User: What chemical problem does this site pose for a binder? The target is a GNAT family acetyltransferase from Halobacteriales, and the design is a 69-residue minibinder.

Target sequence: MPDRTPADVRVREARPDQHDAVAAVLDAAMLRTDALDDSLDRGDVLVAIAEDRLLGALVLVQEEDAGGEHRHVDAVAVRPNRRGQGIGSALVESALARCGPDERLTAAFDADVRPFYESLGFDIEVRDGRLFGVS

Starting design: SEKEFAKLIAEFKKKGEELKKAGDIVALQKLVKEMREEALKMFGLDPKRYEELKELVKEYSRKFQTPQI

Predicted structure:
Amino acid sequence: MPDRTPADVRVREARPDQHDAVAAVLDAAMLRTDALDDSLDRGDVLVAIAEDRLLGALVLVQEEDAGGEHRHVDAVAVRPNRRGQGIGSALVESALARCGPDERLTAAFDADVRPFYESLGFDIEVRDGRLFGVS
Amino acid sequence: SEKEFAKLIAEFKKKGEELKKAGDIVALQKLVKEMREEALKMFGLDPKRYEELKELVKEYSRKFQTPQI
């Protein structure tokens, strides 16, 4: 199959000086940025970059459930004119690669996004009427 | 018109509070999607209306953030 991610796109850990650019991408997607500062301090923010342009971002937080502590995707967004090009997949795949074999990554989403997470190998659960992906 | 917009905001807030109280997350997600669609109509046309709708989206998605990918 062709590679869905454009060859010029790189995913890496965000630097602290990229805070405002990450916040702008999330805000343009109308996402909350409440966790951004703390996640940046932990090295838990990923960015997708092409030619020094920030195209998308993913914010991880720590959560706890009956199975203990795990990582959760708090926010993931790609600039509107770059959506549907595999950049979101690259961001989530990079987040998965940061998890060890005994670490879980979760995400919550509406039904429209379910096929995206299924294609990445997440198991789908329903919790309190919400869809969750568990890796 | 300003009157029609104020009515839209009031209706969004009323439905949002009802769905929050009922714990109906699926319906709330659908309502937030409608808010996003209205905000996108205002983008580049009416910055004050865009910002007001965007804040409504953020307010009613406090317990979930749907990926924008």
């Amino acid at each position: 199959m062709p590679d869905r991610t454009p060859a010029d796109v790189r995913v890496r850990e965000a630097r602290p000086d990229q805070h405002d650019a990450v916040a702008a991408v999330l805000d343009a997607a109308m996402l909350r940025t409440d966790a951004l500062d703390d996640s940046l301090d932990r090295g838990d923010v990923l960015v997708a970059i092409a030619e020094d342009r920030l195209l998308g971002a993913l914010v991880l937080v720590q959560e706890e459930d009956a199975g203990g502590e795990h990582r959760h995707v708090d926010a993931v967004a790609v600039r509107p004119n770059r959506r549907g090009q595999g950049i979101g997949s690259a961001l989530v795949e990079s987040a998965l690669a940061r998890c060890g074999p005994d670490e879980r990554l979760t995400a919550a989403f509406d039904a429209d996004v379910r096929p995206f997470y299924e294609s990445l190998g997440f198991d789908i659960e329903v919790r309190d009427g919400r869809l969750f992906g568990v890796s | 018109s300003e009157k029609e917009f104020a009515k839209l905001i009031a209706e969004f807030k009323k439905k949002g509070e009802e769905l929050k109280k009922a714990g109906d997350i699926v319906a709330l997600q659908k309502l937030v999607k409608e808010m996003r669609e209205e905000a996108l109509k205002m983008f580049g046309l009416d910055p004050k209306r865009y910002e007001e709708l965007k804040e409504l989206v953020k307010e009613y998605s406090r317990k979930f953030q749907t990926p924008q990918i």

Model: The site mixes nonpolar patches with charges of both signs and exposed backbone, so a binder must cover greasy surface while giving polar groups partners. The structures and outcomes described here are all predictions and may not reflect real binding.

At the start, the binder's second and third helices gather around target Met30. Its C-terminal tail runs past target Arg32 and Arg130 and ends near target Val76 and Phe116. Each trial modifies the template, meaning the best design so far.

User: What happens with I25Y, L40A, K54A and K58T?

Model: These swaps are predicted to impair binding severely. In the template, binder Leu40, Lys54 and Lys58 cover target Met30, the lysines pair with target Asp27, and binder Ile25 meets target Arg130. The variant cannot be placed reliably. Shorter, uncharged residues at 40, 54 and 58 plausibly sacrifice both cover and salt bridges.

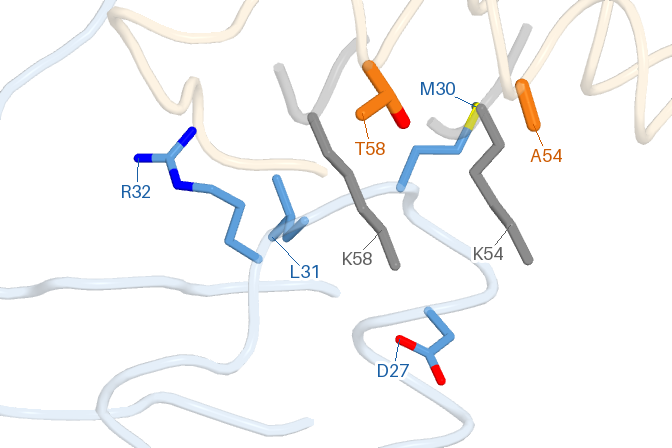
K58T and K54A near target Asp27, Met30 and Arg32, with old side chains gray, new ones orange and target residues blue. Only one of the repeated predictions is pictured each time, with dashes for its possible hydrogen bonds; the text counts only contacts that most of the models share.

User: How about E51Q, R62H, F64Y and Q68F?

Model: This set is predicted to improve binding and becomes the template. In the tail, His62 removes a positive charge from beside target Arg32 and hydrogen bonds to target Asp128. Where Phe64 has no steady partner, Tyr64 lies against target His72, Ala108 and Phe132. Binder Phe68 keeps the backbone bonds to target Val76 and Val78, while position 51 stays out of the interface. Reduced repulsion and the seated ring are likely contributors, though neither is isolated.

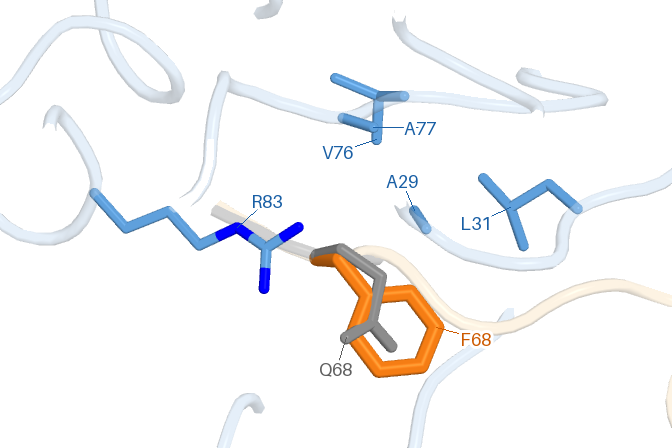
Q68F among target Ala29, Leu31, Val76, Ala77 and Arg83.

User: What do Y64N and F68Q do?

Model: They are predicted to impair binding, and the binder shifts. Its Asn64 leaves the tyrosine's patch to bond with the backbone of target Arg32 and Asp74. Binder Gln68 turns to target Asp112, giving up the Val76 and Val78 pairing. Since glutamine makes that pairing in the starting design, losing the ring at 64 may be what displaces the tail.

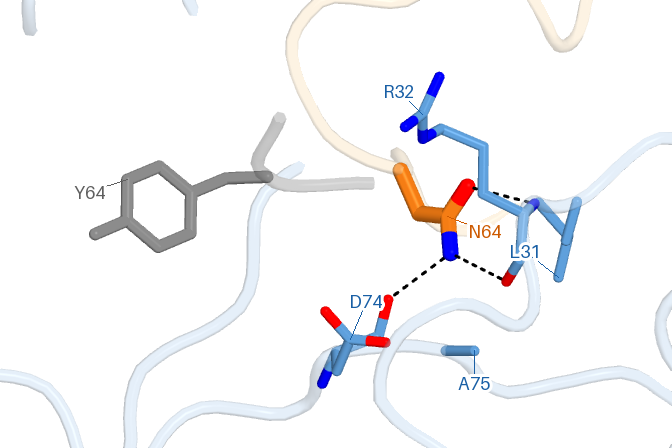
Y64N near target Leu31, Arg32 and Asp74, with the old binder laid onto the new pose.

User: And K63E, Y64L, T66I and I69L?

Model: A large impairment of binding is predicted, with no dependable placement. The swaps remove the binder's Tyr64 ring and reshape its Ile69, which nestles against target Val76, Gly88 and Phe116. Binder Lys63 contributes a backbone bond and Thr66 only glancing contact, so disturbed packing at 64 or 69 is one reasonable guess.

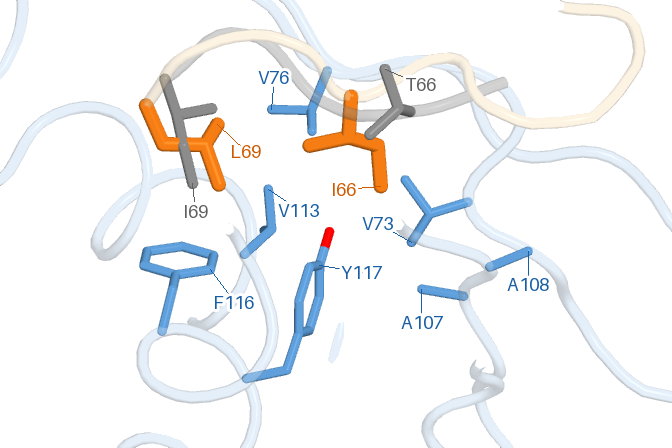
I69L and T66I near target Val76, Ala108, Val113 and Phe116.

User: What comes of L40I, Y64W and P67K?

Model: Together they are predicted to impair binding greatly. Binder Ile40 only grazes target Met30, and Trp64 retains just Ala108 from the tyrosine's target patch. Binder Pro67 rests on target Phe109 and Val113, whereas Lys67 merely brushes the valine. Shape appears to matter as well as greasiness, and a charge probably suits the proline's nonpolar site poorly.

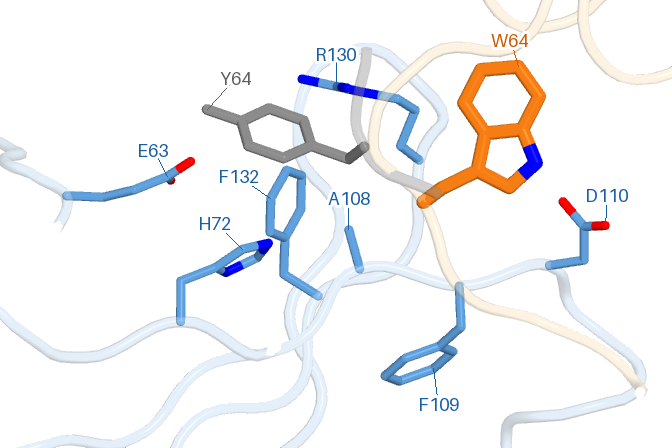
Y64W beside target His72, Ala108 and Phe132.

User: How does a trial of A39L and Q65K fare?

Model: Predicted binding is heavily impaired, and the complex is uncertain. Binder Ala39 sits against target Met30, where leucine may crowd. Binder Gln65 hydrogen bonds to the backbone of target Arg32 and Asp74, an arrangement that lysine is unlikely to copy without an amide.

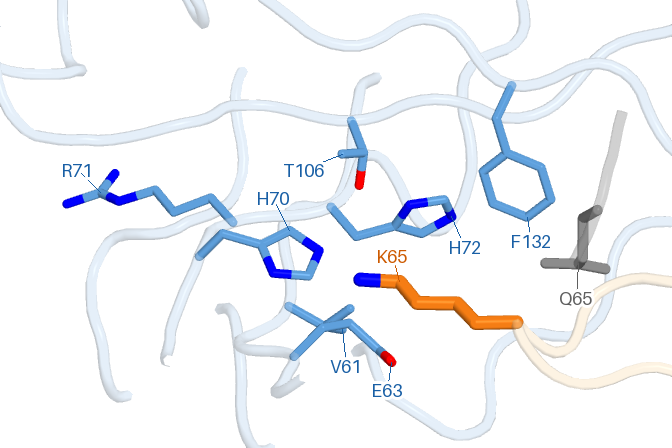
Q65K with target Glu63, His72 and Phe132, the variant laid onto the earlier design's pose.

User: What about Y50I with Q65N?

Model: The pair is predicted to impair binding sharply, leaving no trustworthy structure. Asparagine keeps the amide of binder Gln65 but is a carbon shorter, so it may not reach the same target backbone. Binder Tyr50 only skims target Ala28 and Met30, though replacing it could also disturb the binder's own helices.

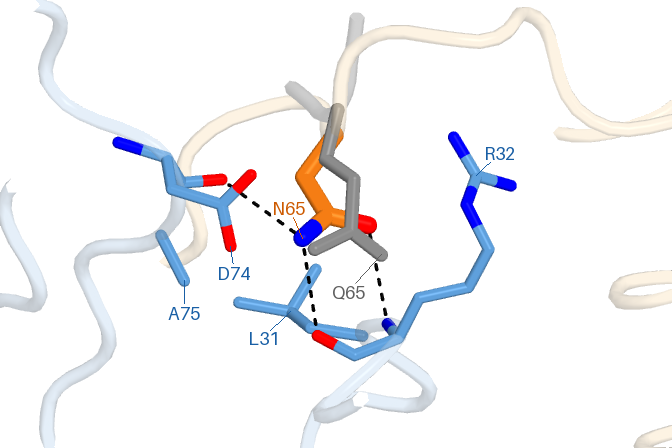
Q65N near target Leu31, Arg32, Asp74 and Ala75.

User: What follows from I25H and R49K?

Model: Binding is predicted to improve, and both swaps enter the template. On the second helix, His25 lies against target Asp128 just as Ile25 does, and binder Gln29 gains contact with target Arg130. Neither residue at binder position 49 has a steady target partner. A polar ring may suit the aspartate better, but the contacts explain little of the gain.

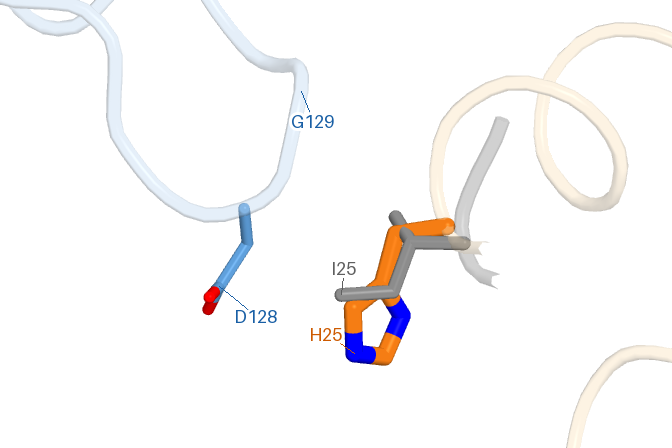
I25H beside target Asp128 and Gly129.

User: And E37I, T66N and F68Q?

Model: These are predicted to improve binding and are all carried forward. Binder Thr66 bonds to target Arg130, whereas Asn66 engages both the side chain and backbone of target Asp110, a role that suits an amide. Binder Gln68 keeps the backbone pairing and adds contacts with target Ala77 and Arg83. Position 37 stays uninvolved, but binder Lys33 regains a salt bridge to target Asp112. The richer polar network probably helps, with the credit shared.

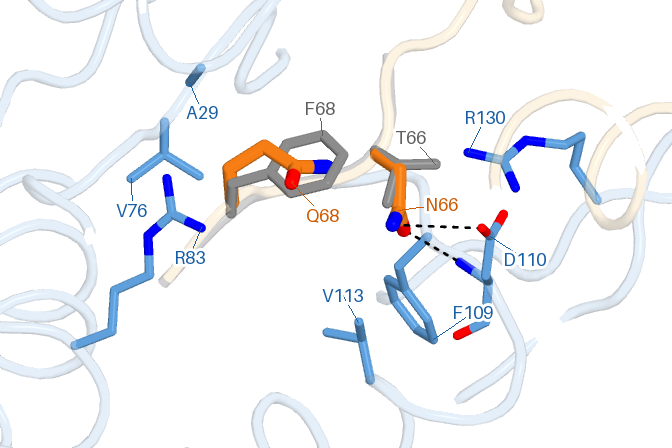
F68Q and T66N with target Ala29, Val76, Arg83, Asp110 and Arg130.

User: What is the effect of H62R, Y64E and N66D?

Model: They are predicted to impair binding substantially. Binder Arg62 puts positive charge beside target Arg130. Binder Asp66 pairs with that arginine but confronts target Asp110 with a like charge, in place of the asparagine's hydrogen bonds. Binder Glu64 stays on the tyrosine's patch yet loses its bond to target Glu63. Repulsion is a likely cause.

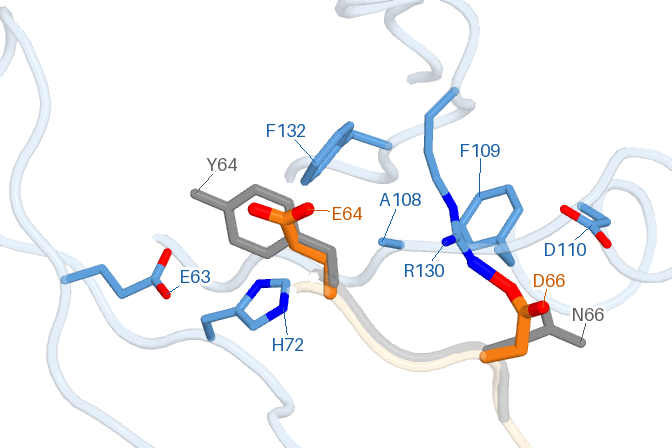
Y64E and N66D near target Glu63, His72, Asp110 and Arg130.

User: How do R36Y, Y50F and Q68D turn out?

Model: The prediction is severely impaired binding, without a settled arrangement. Binder Arg36 donates hydrogen bonds to the backbone of target Ala29 and Met30, which tyrosine may not reproduce. Binder Asp68 would bring a charge toward nonpolar target Ala29 and Leu31, while Phe50 drops a hydroxyl at the interface's edge. Their separate effects are unknown.

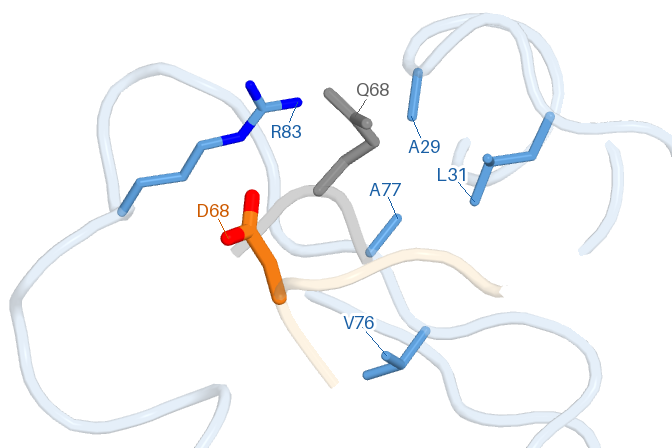
Q68D near target Ala29, Leu31 and Arg83, the variant laid onto the earlier design's pose.

User: What about S61Y, H62W, Q65Y and P67F?

Model: This trial is predicted to impair binding strongly. Binder Tyr61 and Trp62 lose the backbone bonds that serine and histidine make to target Arg32. Binder Tyr65 abandons the glutamine's site for target Phe109 and Arg130, and Phe67 moves onto target Val76 and Tyr117. The bulky rings find contacts but seem to pull the tail out of register.

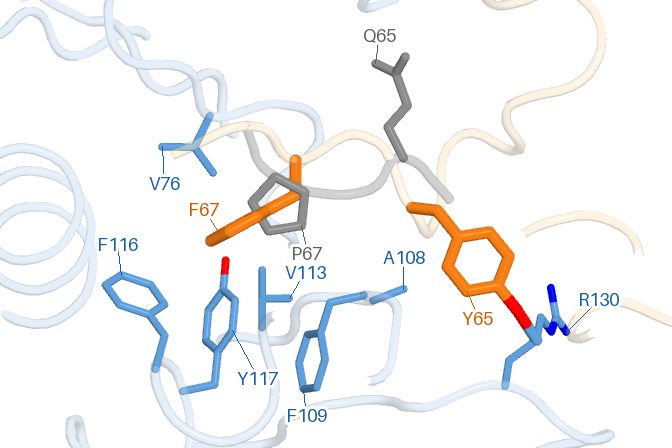
Q65Y and P67F among target Val76, Phe109, Tyr117 and Arg130.

User: And K54I, V57L, H62W and N66R?

Model: Modelled binding is greatly impaired, and the binder's position is unresolved. Its Ile54 cannot form the lysine's salt bridge to target Asp27, and Leu57 enlarges a residue already against target Met30. Binder Trp62 and Arg66 add bulk near target Arg130 and Asp110. Any of these could contribute.

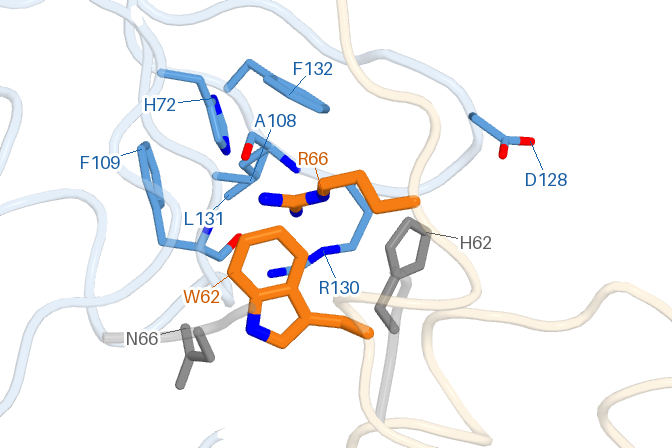
N66R and H62W near target Phe109, Asp128 and Arg130, the variant laid onto the earlier design's pose.

User: What happens with Q29H, S61A, P67G and I69Q?

Model: They are predicted to impair binding badly, and no credible complex emerges. Glycine removes the binder's rigid Pro67 ring, and Gln69 offers a polar group to the nonpolar patch of target Val76, Val78 and Phe116. Both might loosen the tail. The bonds from binder Gln29 to target Arg130 and from binder Ser61 to target Arg32 may also suffer.

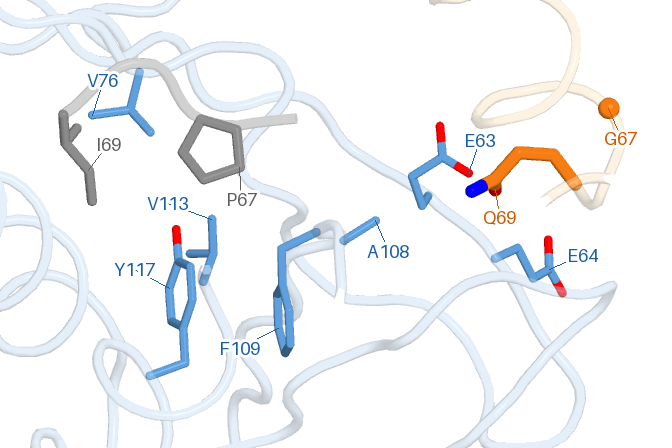
I69Q and P67G with target Val76, Phe109 and Val113, the variant laid onto the earlier design's pose.

User: How about Q65V, N66I and P67L?

Model: A major impairment of binding is expected, with the structure too uncertain to read. Valine and isoleucine cannot replace the side-chain bonds from binder Gln65 and Asn66 to target Arg32, Asp74 and Asp110, and leucine lacks proline's backbone constraint. This stretch probably depends on directional polar contacts.

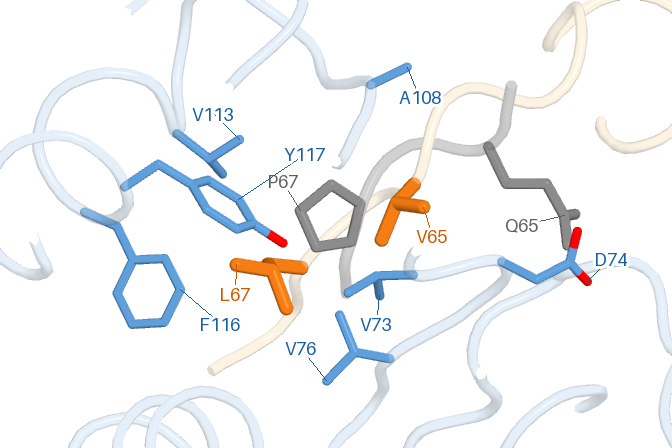
Q65V and P67L near target Asp74, Val76 and Val113.

User: What do H25I, R36K and H62K give?

Model: The combination is predicted to impair binding by a wide margin. Binder Ile25 loses the histidine's contact with target Asp128. Binder Lys36 still touches target Met30 but lacks arginine's bonds to the target backbone. Binder Lys62 gains a salt bridge to target Asp110, while binder Lys33 loses its bridges to Asp110 and Asp112, suggesting that the new pair displaces existing ones.

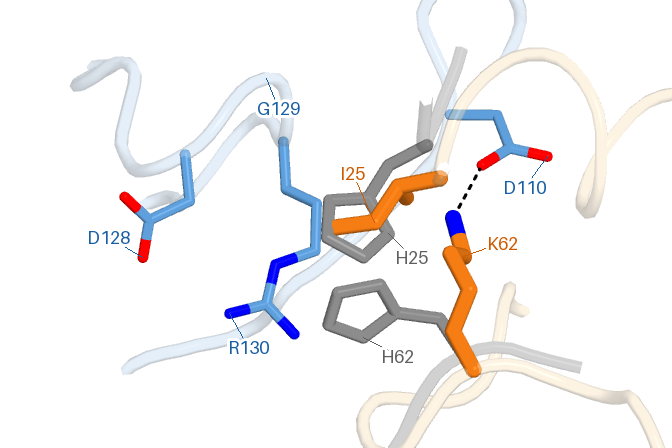
H62K and H25I with target Asp110, Asp128 and Arg130.

User: And Q65N with I69N?

Model: These swaps are predicted to impair binding severely, and the binder finds no reliable seat. Its Asn65 may fall short of the target backbone that glutamine reaches, while Asn69 is small and polar for the patch around target Phe116. Q65N again comes with another swap, so its own cost remains uncertain.

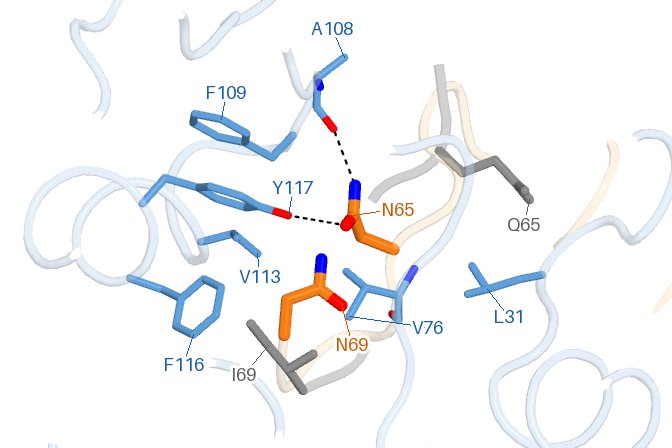
I69N and Q65N near target Leu31, Val76 and Phe116.

User: Which design is best overall, and what does this target want?

Model: The template from the ninth trial is best, with a confidently modelled interface and predicted binding far better than at the start. It carries I25H, E37I, R49K, E51Q, R62H, F64Y and T66N, with position 68 back to glutamine.

Final design: SEKEFAKLIAEFKKKGEELKKAGDHVALQKLVKEMRIEALKMFGLDPKKYQELKELVKEYSHKYQNPQI

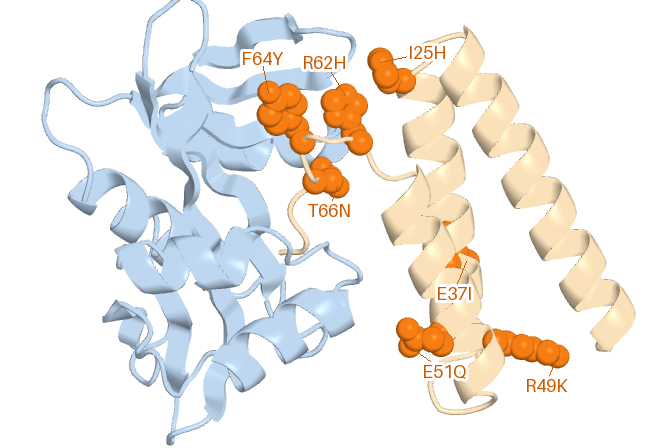
The whole final complex, with the target pale blue, the binder pale orange and side chains that differ from the start as orange spheres.

The predictions favor helices that surround target Met30 with binder Ala39, Leu40 and Val57, while binder Arg36 bonds to the nearby backbone. They favor binder lysines at 54 and 58 for target Asp27 and at 33 for target Asp110 and Asp112, plus histidine at 25 beside target Asp128.

In the binder's tail, they favor histidine at 62 between the target's arginines, tyrosine at 64, a long amide at 65, a short amide at 66, proline at 67 and nonpolar isoleucine at 69. Position 68 pairs through its backbone and accepts glutamine or phenylalanine.

Because the swaps come in groups, these preferences are inferences. The predictions disfavor like charges beside target Asp110 or Arg130, oversized rings along the tail, greasy replacements for its amides at 65 and 66, and polar replacements at 67 or 69.